# Substitutions in a nanobody against the molybdopterin synthase sulfur carrier subunit

The surface this nanobody covers is made of a strand, a neighboring helix and flanking loops, with greasy side chains lying among charged ones. It belongs to the molybdopterin synthase sulfur carrier subunit from Archelosauria. Every structure and binding effect described here, however believable, comes from computation and has not been measured.

Target: MFAIICHPHALWGLSPRENLAVKVPRSLTAALRQVSVLYFARSAELAGLRSEALWVPRQVTARQLWEEIVKAHPRLAVIRDQVVFAVRQEYVLLGDQLLVLQPGDEVAIIPPISGG

Starting nanobody: QVQLVESGGGLVQAGGSLTLSCVASGRTFSINYMGWFRQAPGKEREFVAAIDWGGGDTNYADSVKGRFTISRDDAKNTVYLQMNSLKPEETAVYYCAASTSLVIHTISEGWDYWGQGTQVTVSS

Here is the predicted structure of the unmutated complex.
């Protein structure tokens, strides 16, 4: 059984769409980097832990990373519309914004202020 | 779906070596990573090692780096865990896992498919 994996140019014999968002297999790109995900207050309660390691692509959208985090911690979905990320002391909204992550980066999951 | 079957567990003395195998079958085309977790009695499952299915890049928990090696045989849809210099605290049930994820999770909840586990016992 074949997985359909689109490469940016002609490698697969299928005409690639004009969209550069085509997923490239990790075996053809730079190695993943290890980062820490940190949880606080409500996000720690929902996740059930305060930190974990992930190996992530060098570039990933905030939405993609959030979806992976929710895959592992489904209860976090309840605060999706209120959470922001903090990376290297900068806040990042969940969306199509591209995160460029380096080994050892910390991604803080900043929960809503409402206290609960 | 994907089925995973581990083998190779057993009793080994501290300082010894053991190789675990995991055969994947079914709809394996969507798998991005395979890896190993372990669970000692009364503890949560702990990440051990992972290998990306396409390129063979490997990732290890710090506690096993330099002693354990994860590898694969694409022709057999099999992943191996070579464990050297085993310690008594590494006594656990070892689980093979597979993931369709964009990232390698170090917690078990991020992995999609699991084997039934193989017991490794390291005597002191």
């Amino acid at each position: 059984m074949f997985a359909i994996i689109c490469h940016p140019h002609a490698l697969w014999g299928l005409s690639p769409r004009e969209n550069l968002a085509v997923k490239v297999p990790r075996s053809l790109t730079a190695a993943l980097r290890q980062v820490s995900v940190l949880y606080f207050a409500r996000s720690a309660e929902l996740a059930g832990l305060r930190s974990e390691a992930l190996w992530v692509p060098r570039q990933v959208t905030a939405r993609q990373l959030w979806e992976e985090i929710v895959k592992a911690h489904p209860r976090l979905a309840v605060i999706r519309d209120q959470v922001v990320f903090a990376v290297r002391q900068e806040y990042v909204l969940l969306g199509d914004q591209l995160l460029v992550l380096q080994p050892g980066d910390e991604v803080a999951i900043i929960p809503p202020i409402s206290g609960g | 779906q994907v089925q995973l079957v581990e083998s190779g567990g057993g009793l080994v003395q501290a300082g010894g070596s053991l190789t675990l195998s995991c055969v994947a079958s079914g709809r394996t085309f969507s798998i991005n990573y395979m890896g190993w977790f372990r669970q000692a009695p009364g503890k949560e499952r702990e990440f051990v090692a992972a290998i990306d299915w396409g390129g063979g890049d490997t990732n290890y928990a710090d506690s096993v780096k330099g002693r354990f090696t994860i590898s694969r045989d694409d022709a057999k849809n099999t992943v191996y865990l070579q464990m050297n210099s085993l310690k008594p605290e590494e006594t656990a049930v070892y689980y093979c896992a597979a993931s369709t994820s964009l990232v390698i999770h170090t917690i078990s909840e991020g992995w999609d498919y699991w084997g039934q586990g193989t017991q490794v016992t390291v005597s002191s």

Residues are numbered sequentially along each chain, not by an antibody scheme. At the start, most contacts come from the binder's CDR3 loop, which lies along the target's strand (A53 to V56) and against its helix (Q64, E68, K71, A72). Each mutant is made from, and compared with, the running best, which is initially the starting nanobody.

## S99F

Claim: the S99F mutant and the running best bind the target about equally. True or false?

Prediction: False; the mutant binds far worse. The binder's S99, in CDR3, only grazes target K71, yet phenylalanine here leaves no reliable model of the complex. The bulky ring may crowd the loop out of shape.

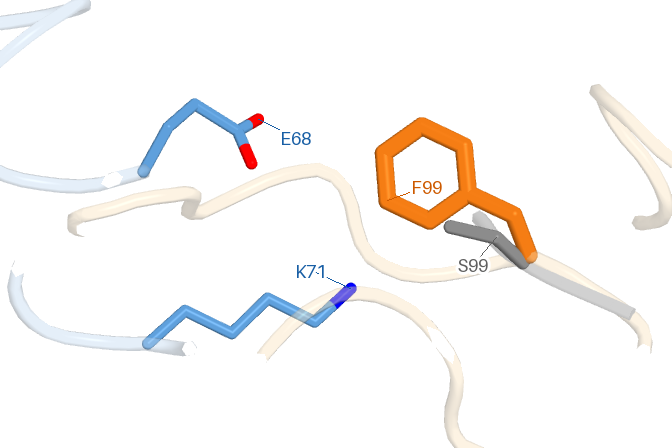
S99F overlaid on the earlier pose near target E68 and K71, with the old side chain gray, the new one orange and target residues blue. Only one of the repeated predictions is pictured each time, with dashes for its possible hydrogen bonds; a bond that most other predictions lack is treated as absent in the text.

## D112R

What happens to binding in the D112R mutant?

Prediction: It likely falls steeply. The binder's D112, in CDR3, forms a salt bridge with target K71, and the arginine version has no dependable pose. Reversing the charge presumably turns an attraction into a repulsion.

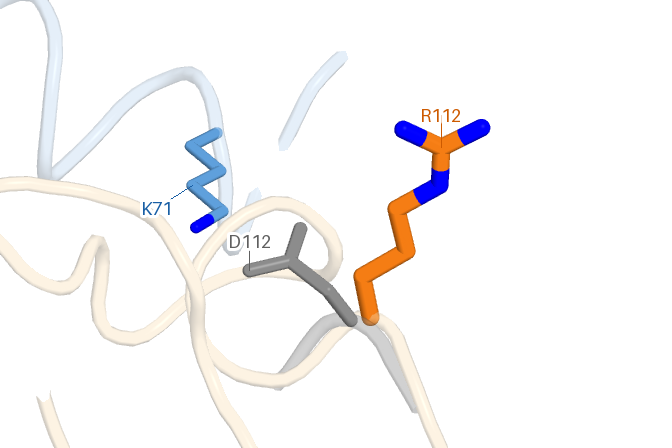
D112R overlaid on the earlier pose, beside target K71.

## V103S

Which direction does binding move with V103S?

Prediction: Sharply downward. The binder's V103 packs against target V56 and E68, bridging strand and helix. With serine, no convincing complex emerges, probably because a small polar side chain cannot replace that nonpolar packing.

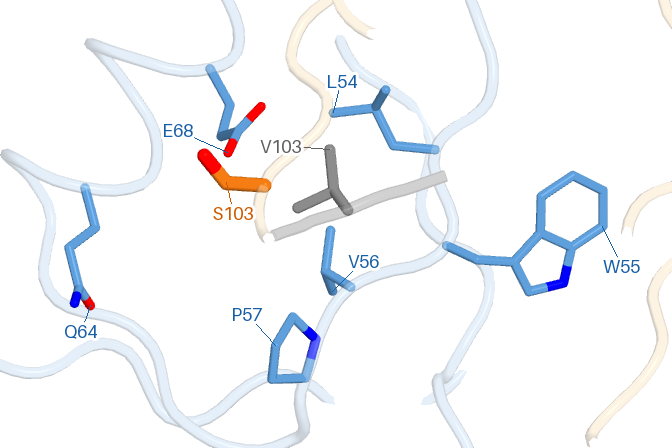
V103S overlaid on the earlier pose, among target L54, V56, Q64 and E68.

## S101D

Does the S101D mutant bind about as well as the running best?

Prediction: No, it binds far worse. The binder's S101, in CDR3, hydrogen-bonds to target E68 and K71. Aspartate gains a salt bridge to K71 but sets its negative charge close to E68. The pose shifts, and binder H105 loses both its hydrogen bond and its packing with E68. These costs appear to outweigh the new charge pair.

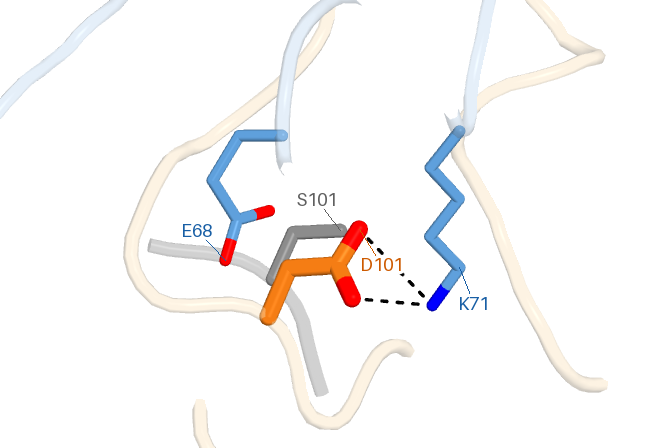
S101D with target E68 and K71, the old binder overlaid on the new pose.

## G54A

What does G54A do to binding?

Prediction: It likely goes up, and this mutant becomes the running best. The pose shifts, but neither glycine nor alanine at this CDR2 position of the binder holds a steady contact with the target. Contacts therefore do not explain the gain; alanine may help by making the loop less flexible.

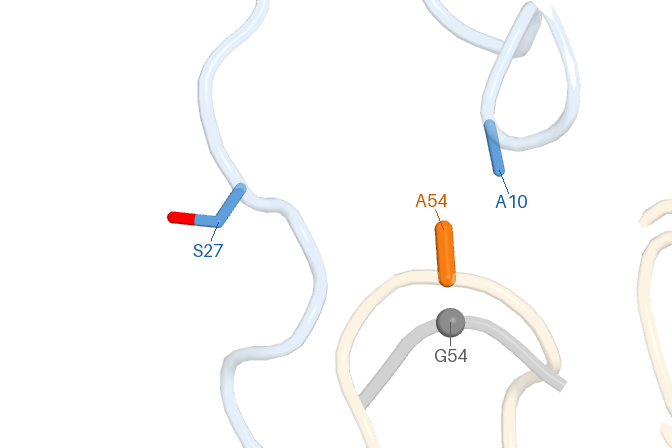
G54A with target A10 and S27.

## I107V

Which way does I107V move binding?

Prediction: Upward, so the running best now carries G54A/I107V. In the G54A design, the binder's I107 packs against target A72 at the end of the helix. Valine, one carbon smaller, rests against target H73 instead, and the pose shifts. The shorter branched side chain may let CDR3 settle more comfortably.

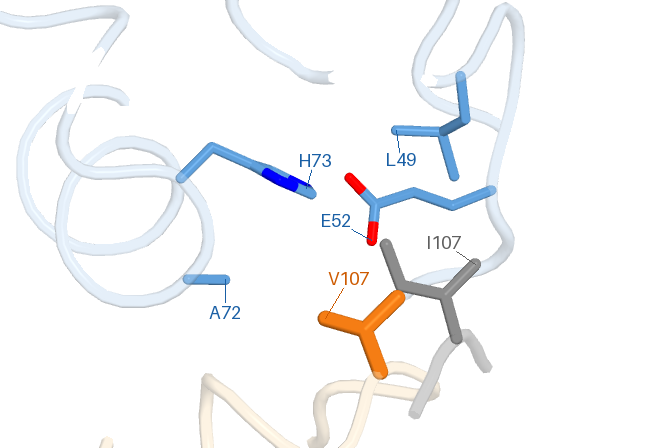
I107V near target L49, E52, A72 and H73.

## W53R

Claim: the W53R mutant and the running best bind about equally. True or false?

Prediction: True. The pose shifts, but neither tryptophan nor arginine at this CDR2 position of the binder keeps a steady hold on the target. That may be why so large a change in chemistry matters so little. The running best keeps W53.

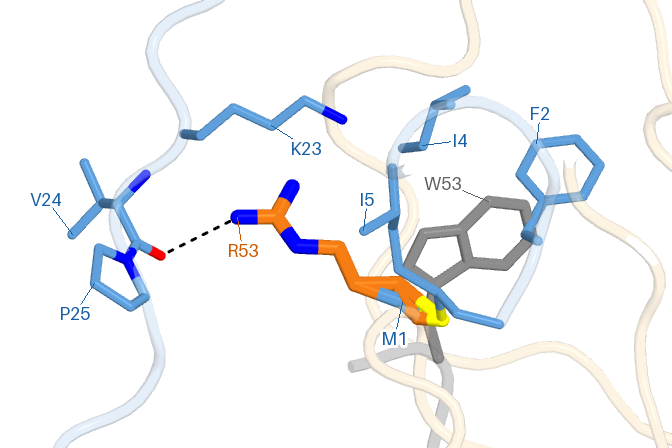
W53R with target residues including F2, I4, K23 and P25.

## V107Y

What happens to binding in the V107Y mutant?

Prediction: It likely goes down. The binder's V107 packs against target H73, while tyrosine reaches both A72 and H73. Touching more of the target brings no benefit here, perhaps because the ring is too large for a snug fit.

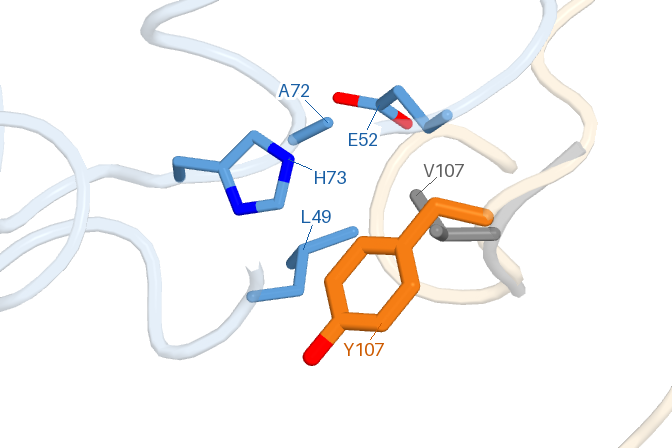
V107Y near target L49, E52, A72 and H73.

## S99N

Which direction does binding move with S99N?

Prediction: Far downward. The binder's S99 has only slight contact with target K71, but asparagine, like phenylalanine, yields no trustworthy pose. Since a polar and a nonpolar replacement both fare badly, the position may need serine's small size to preserve the shape of CDR3.

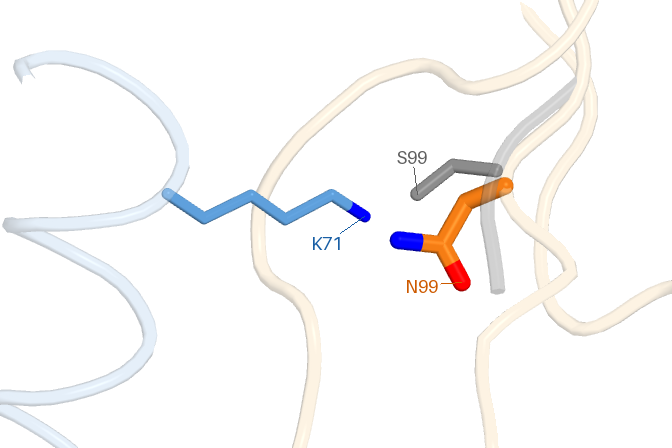
S99N overlaid on the earlier pose, beside target K71.

## I104D

Is the I104D mutant a match for the running best?

Prediction: No, it binds far worse. The binder's I104, in CDR3, packs against target L32 and W55, and its backbone hydrogen-bonds to the backbone of W55. Aspartate leaves the complex without a reliable pose. It removes a greasy side chain and offers a charge to a nonpolar patch, both of which are probably costly.

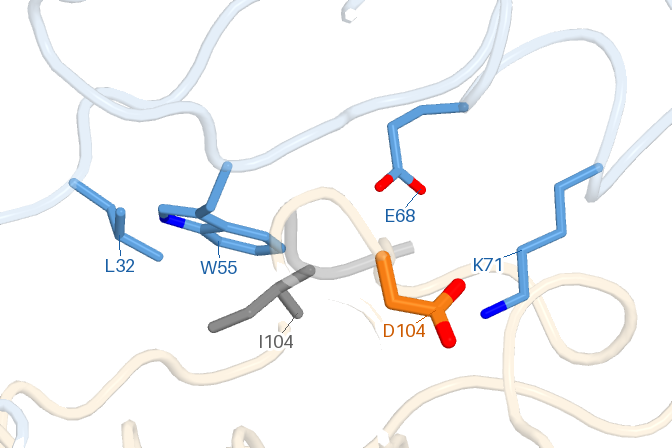
I104D overlaid on the earlier pose, with target L32, W55, E68 and K71.

## T100S

How does binding respond to T100S?

Prediction: It likely stays put. The binder's T100, in CDR3, just brushes target K71, and serine does the same. The lost methyl group seems to contribute little, and the running best is unchanged.

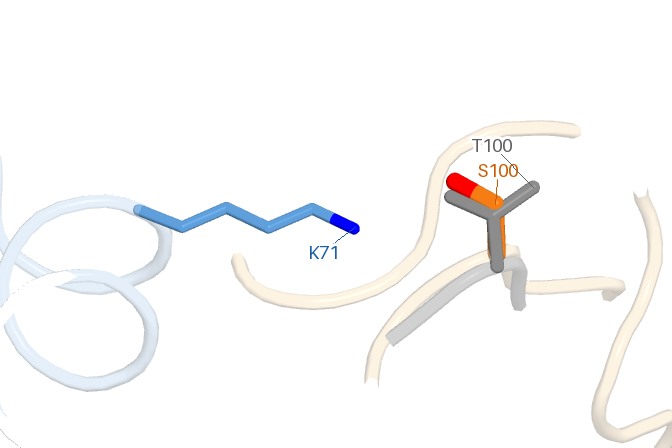
T100S beside target K71.

## S101M

Which way does binding go with S101M?

Prediction: Steeply downward. Methionine packs against target E68 and K71, where the binder's S101 makes hydrogen bonds. The backbone of binder V103 gains a hydrogen bond to E68, but two others disappear: binder H105 to E68, and the binder's G110 backbone to K71. The longer side chain appears to disturb how the loop meets the helix.

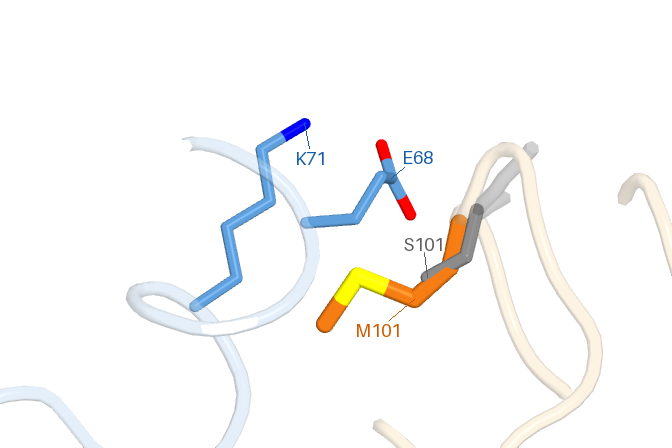
S101M with target E68 and K71.

## T100V

Claim: the T100V mutant and the running best bind about equally. True or false?

Prediction: True. Valine swaps the hydroxyl of the binder's T100 for a methyl and keeps the same faint contact with target K71. Together with T100S, this suggests that neither branch of threonine is essential. The running best retains T100.

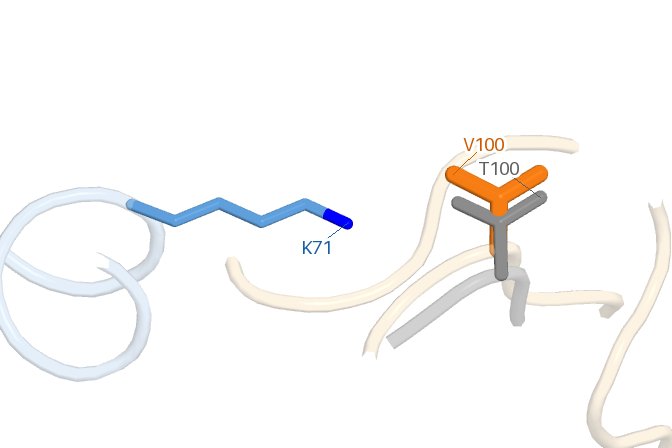
T100V beside target K71.

## S101G

What happens to binding in the S101G mutant?

Prediction: It likely holds level, and the running best keeps S101. Glycine gives up serine's hydrogen bonds to target E68 and K71 and only skims both residues. The pose shifts, and binder H105 gains a hydrogen bond to the E68 backbone, which may compensate. Set beside aspartate and methionine, this suggests that being small matters more here than having a hydroxyl.

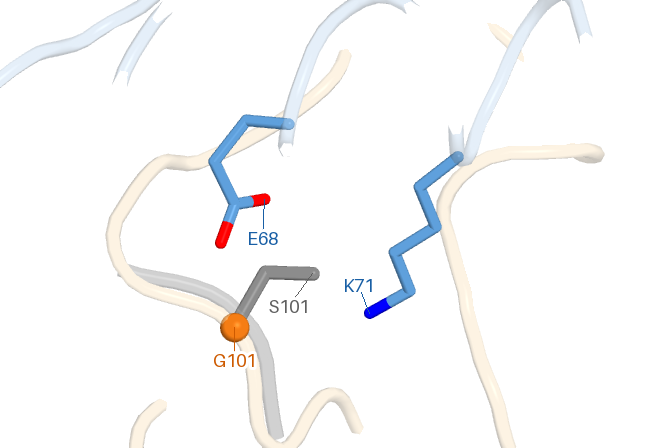
S101G with target E68 and K71.

## G110Y

Which direction does binding move with G110Y?

Prediction: Sharply downward. The binder's G110, in CDR3, hydrogen-bonds through its backbone to target K71, and the tyrosine version has no credible pose. The loop may need a backbone shape that glycine adopts easily, or it may lack room for a ring.

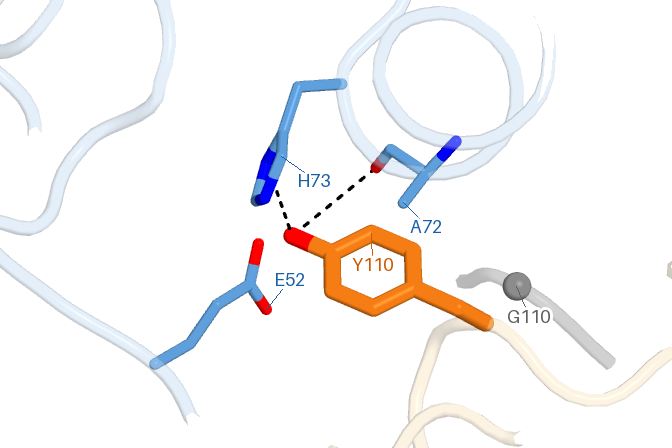
G110Y overlaid on the earlier pose, near target E52, A72 and H73.

## V107K

Does the V107K mutant bind about as well as the running best?

Prediction: No, it binds worse. The binder's V107 packs against target H73, whereas lysine makes only glancing contact with L49, E52 and H73 and forms no salt bridge with E52. With isoleucine, tyrosine and lysine all behind valine, a compact nonpolar side chain seems to suit this spot.

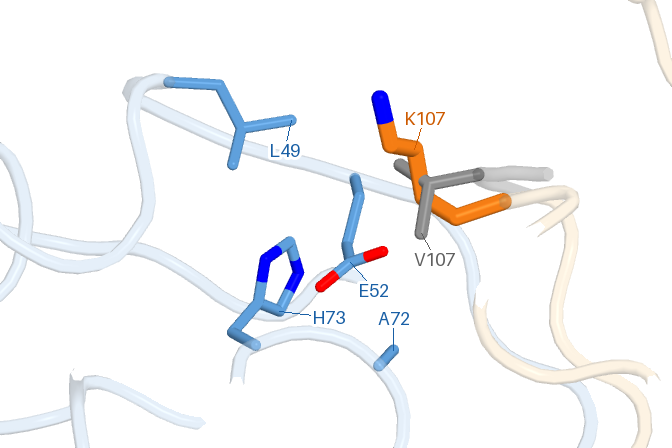
V107K near target L49, E52, A72 and H73.

## I104G

What does I104G do to binding?

Prediction: It likely drops a long way. Glycine keeps the backbone hydrogen bond to target W55 but loses isoleucine's packing against L32 and W55. The pose shifts, bringing binder Y33 and A50 against W55 and binder D52 against L32, without making up the loss. As with I104D, the likely cause is the missing hydrophobic side chain.

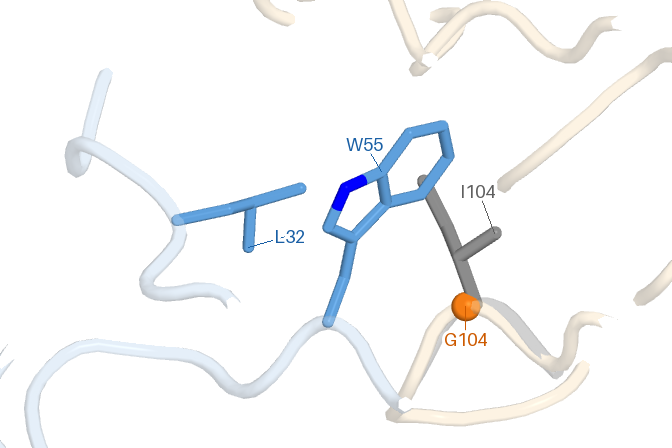
I104G with target L32 and W55.

## D52N

Which way does D52N move binding?

Prediction: Nowhere; it stays roughly flat. The binder's D52, in CDR2, lightly touches target T29, while asparagine hydrogen-bonds to the backbone of target L28. A bond at the edge of the site may simply replace one to water. The running best keeps D52.

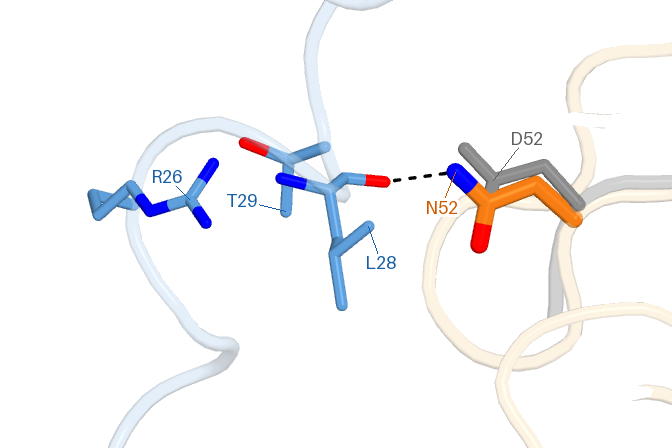
D52N near target R26, L28 and T29.

## A54Q

Claim: the A54Q mutant and the running best bind about equally. True or false?

Prediction: True, so alanine stays. In the running best, which has changed pose since G54A was introduced, the binder's A54 packs against target R26 and S27. Glutamine only grazes R26, so that packing seems to count for little. Both residues restrict the backbone more than glycine does, which would fit a role in loop shape.

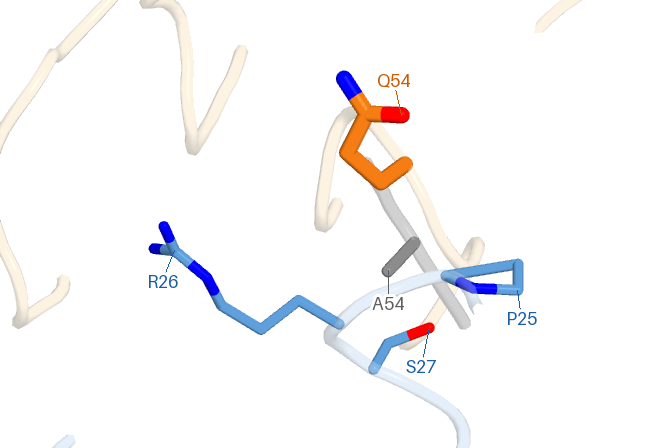
A54Q near target P25, R26 and S27.

## The resulting design

The best design overall is G54A/I107V. It is predicted to bind better than the starting nanobody, and its interface is modelled with confidence.

Final nanobody: QVQLVESGGGLVQAGGSLTLSCVASGRTFSINYMGWFRQAPGKEREFVAAIDWAGGDTNYADSVKGRFTISRDDAKNTVYLQMNSLKPEETAVYYCAASTSLVIHTVSEGWDYWGQGTQVTVSS

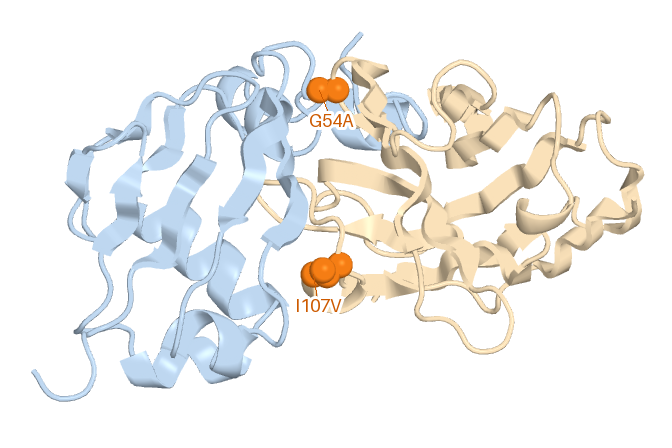
The whole final complex, with the target pale blue, the binder pale orange and the side chains that differ from the start as orange spheres.

## What does this target want from a binder?

The predictions favor a CDR3 that lays hydrophobic side chains along the target's strand. Binder V103 packs against target L54, V56 and E68, and binder I104 covers target L32 and W55. Serine at 103, and aspartate or glycine at 104, carry large predicted penalties. Binder L102, H105 and T106 add packing and hydrogen bonds, while binder F47 and N59 also meet target W55, but none of these was varied.

Along the helix, the predictions favor an acidic residue at binder position 112, opposite target K71, and small residues nearby: serine at 99, serine or glycine at 101, and glycine at 110. They count against extra bulk at those three positions, a positive charge at 112, and a negative charge at 101, which lies close to target E68 as well as K71.

Toward the edges, the models prefer compact valine at binder position 107, against target H73, and alanine over glycine at binder position 54, where glutamine does about as well. Binder positions 52, 53 and 100 tolerate the substitutions tried without a predicted gain. An added contact alone is a poor guide here, and the favored designs preserve the hydrophobic packing and close fit of CDR3.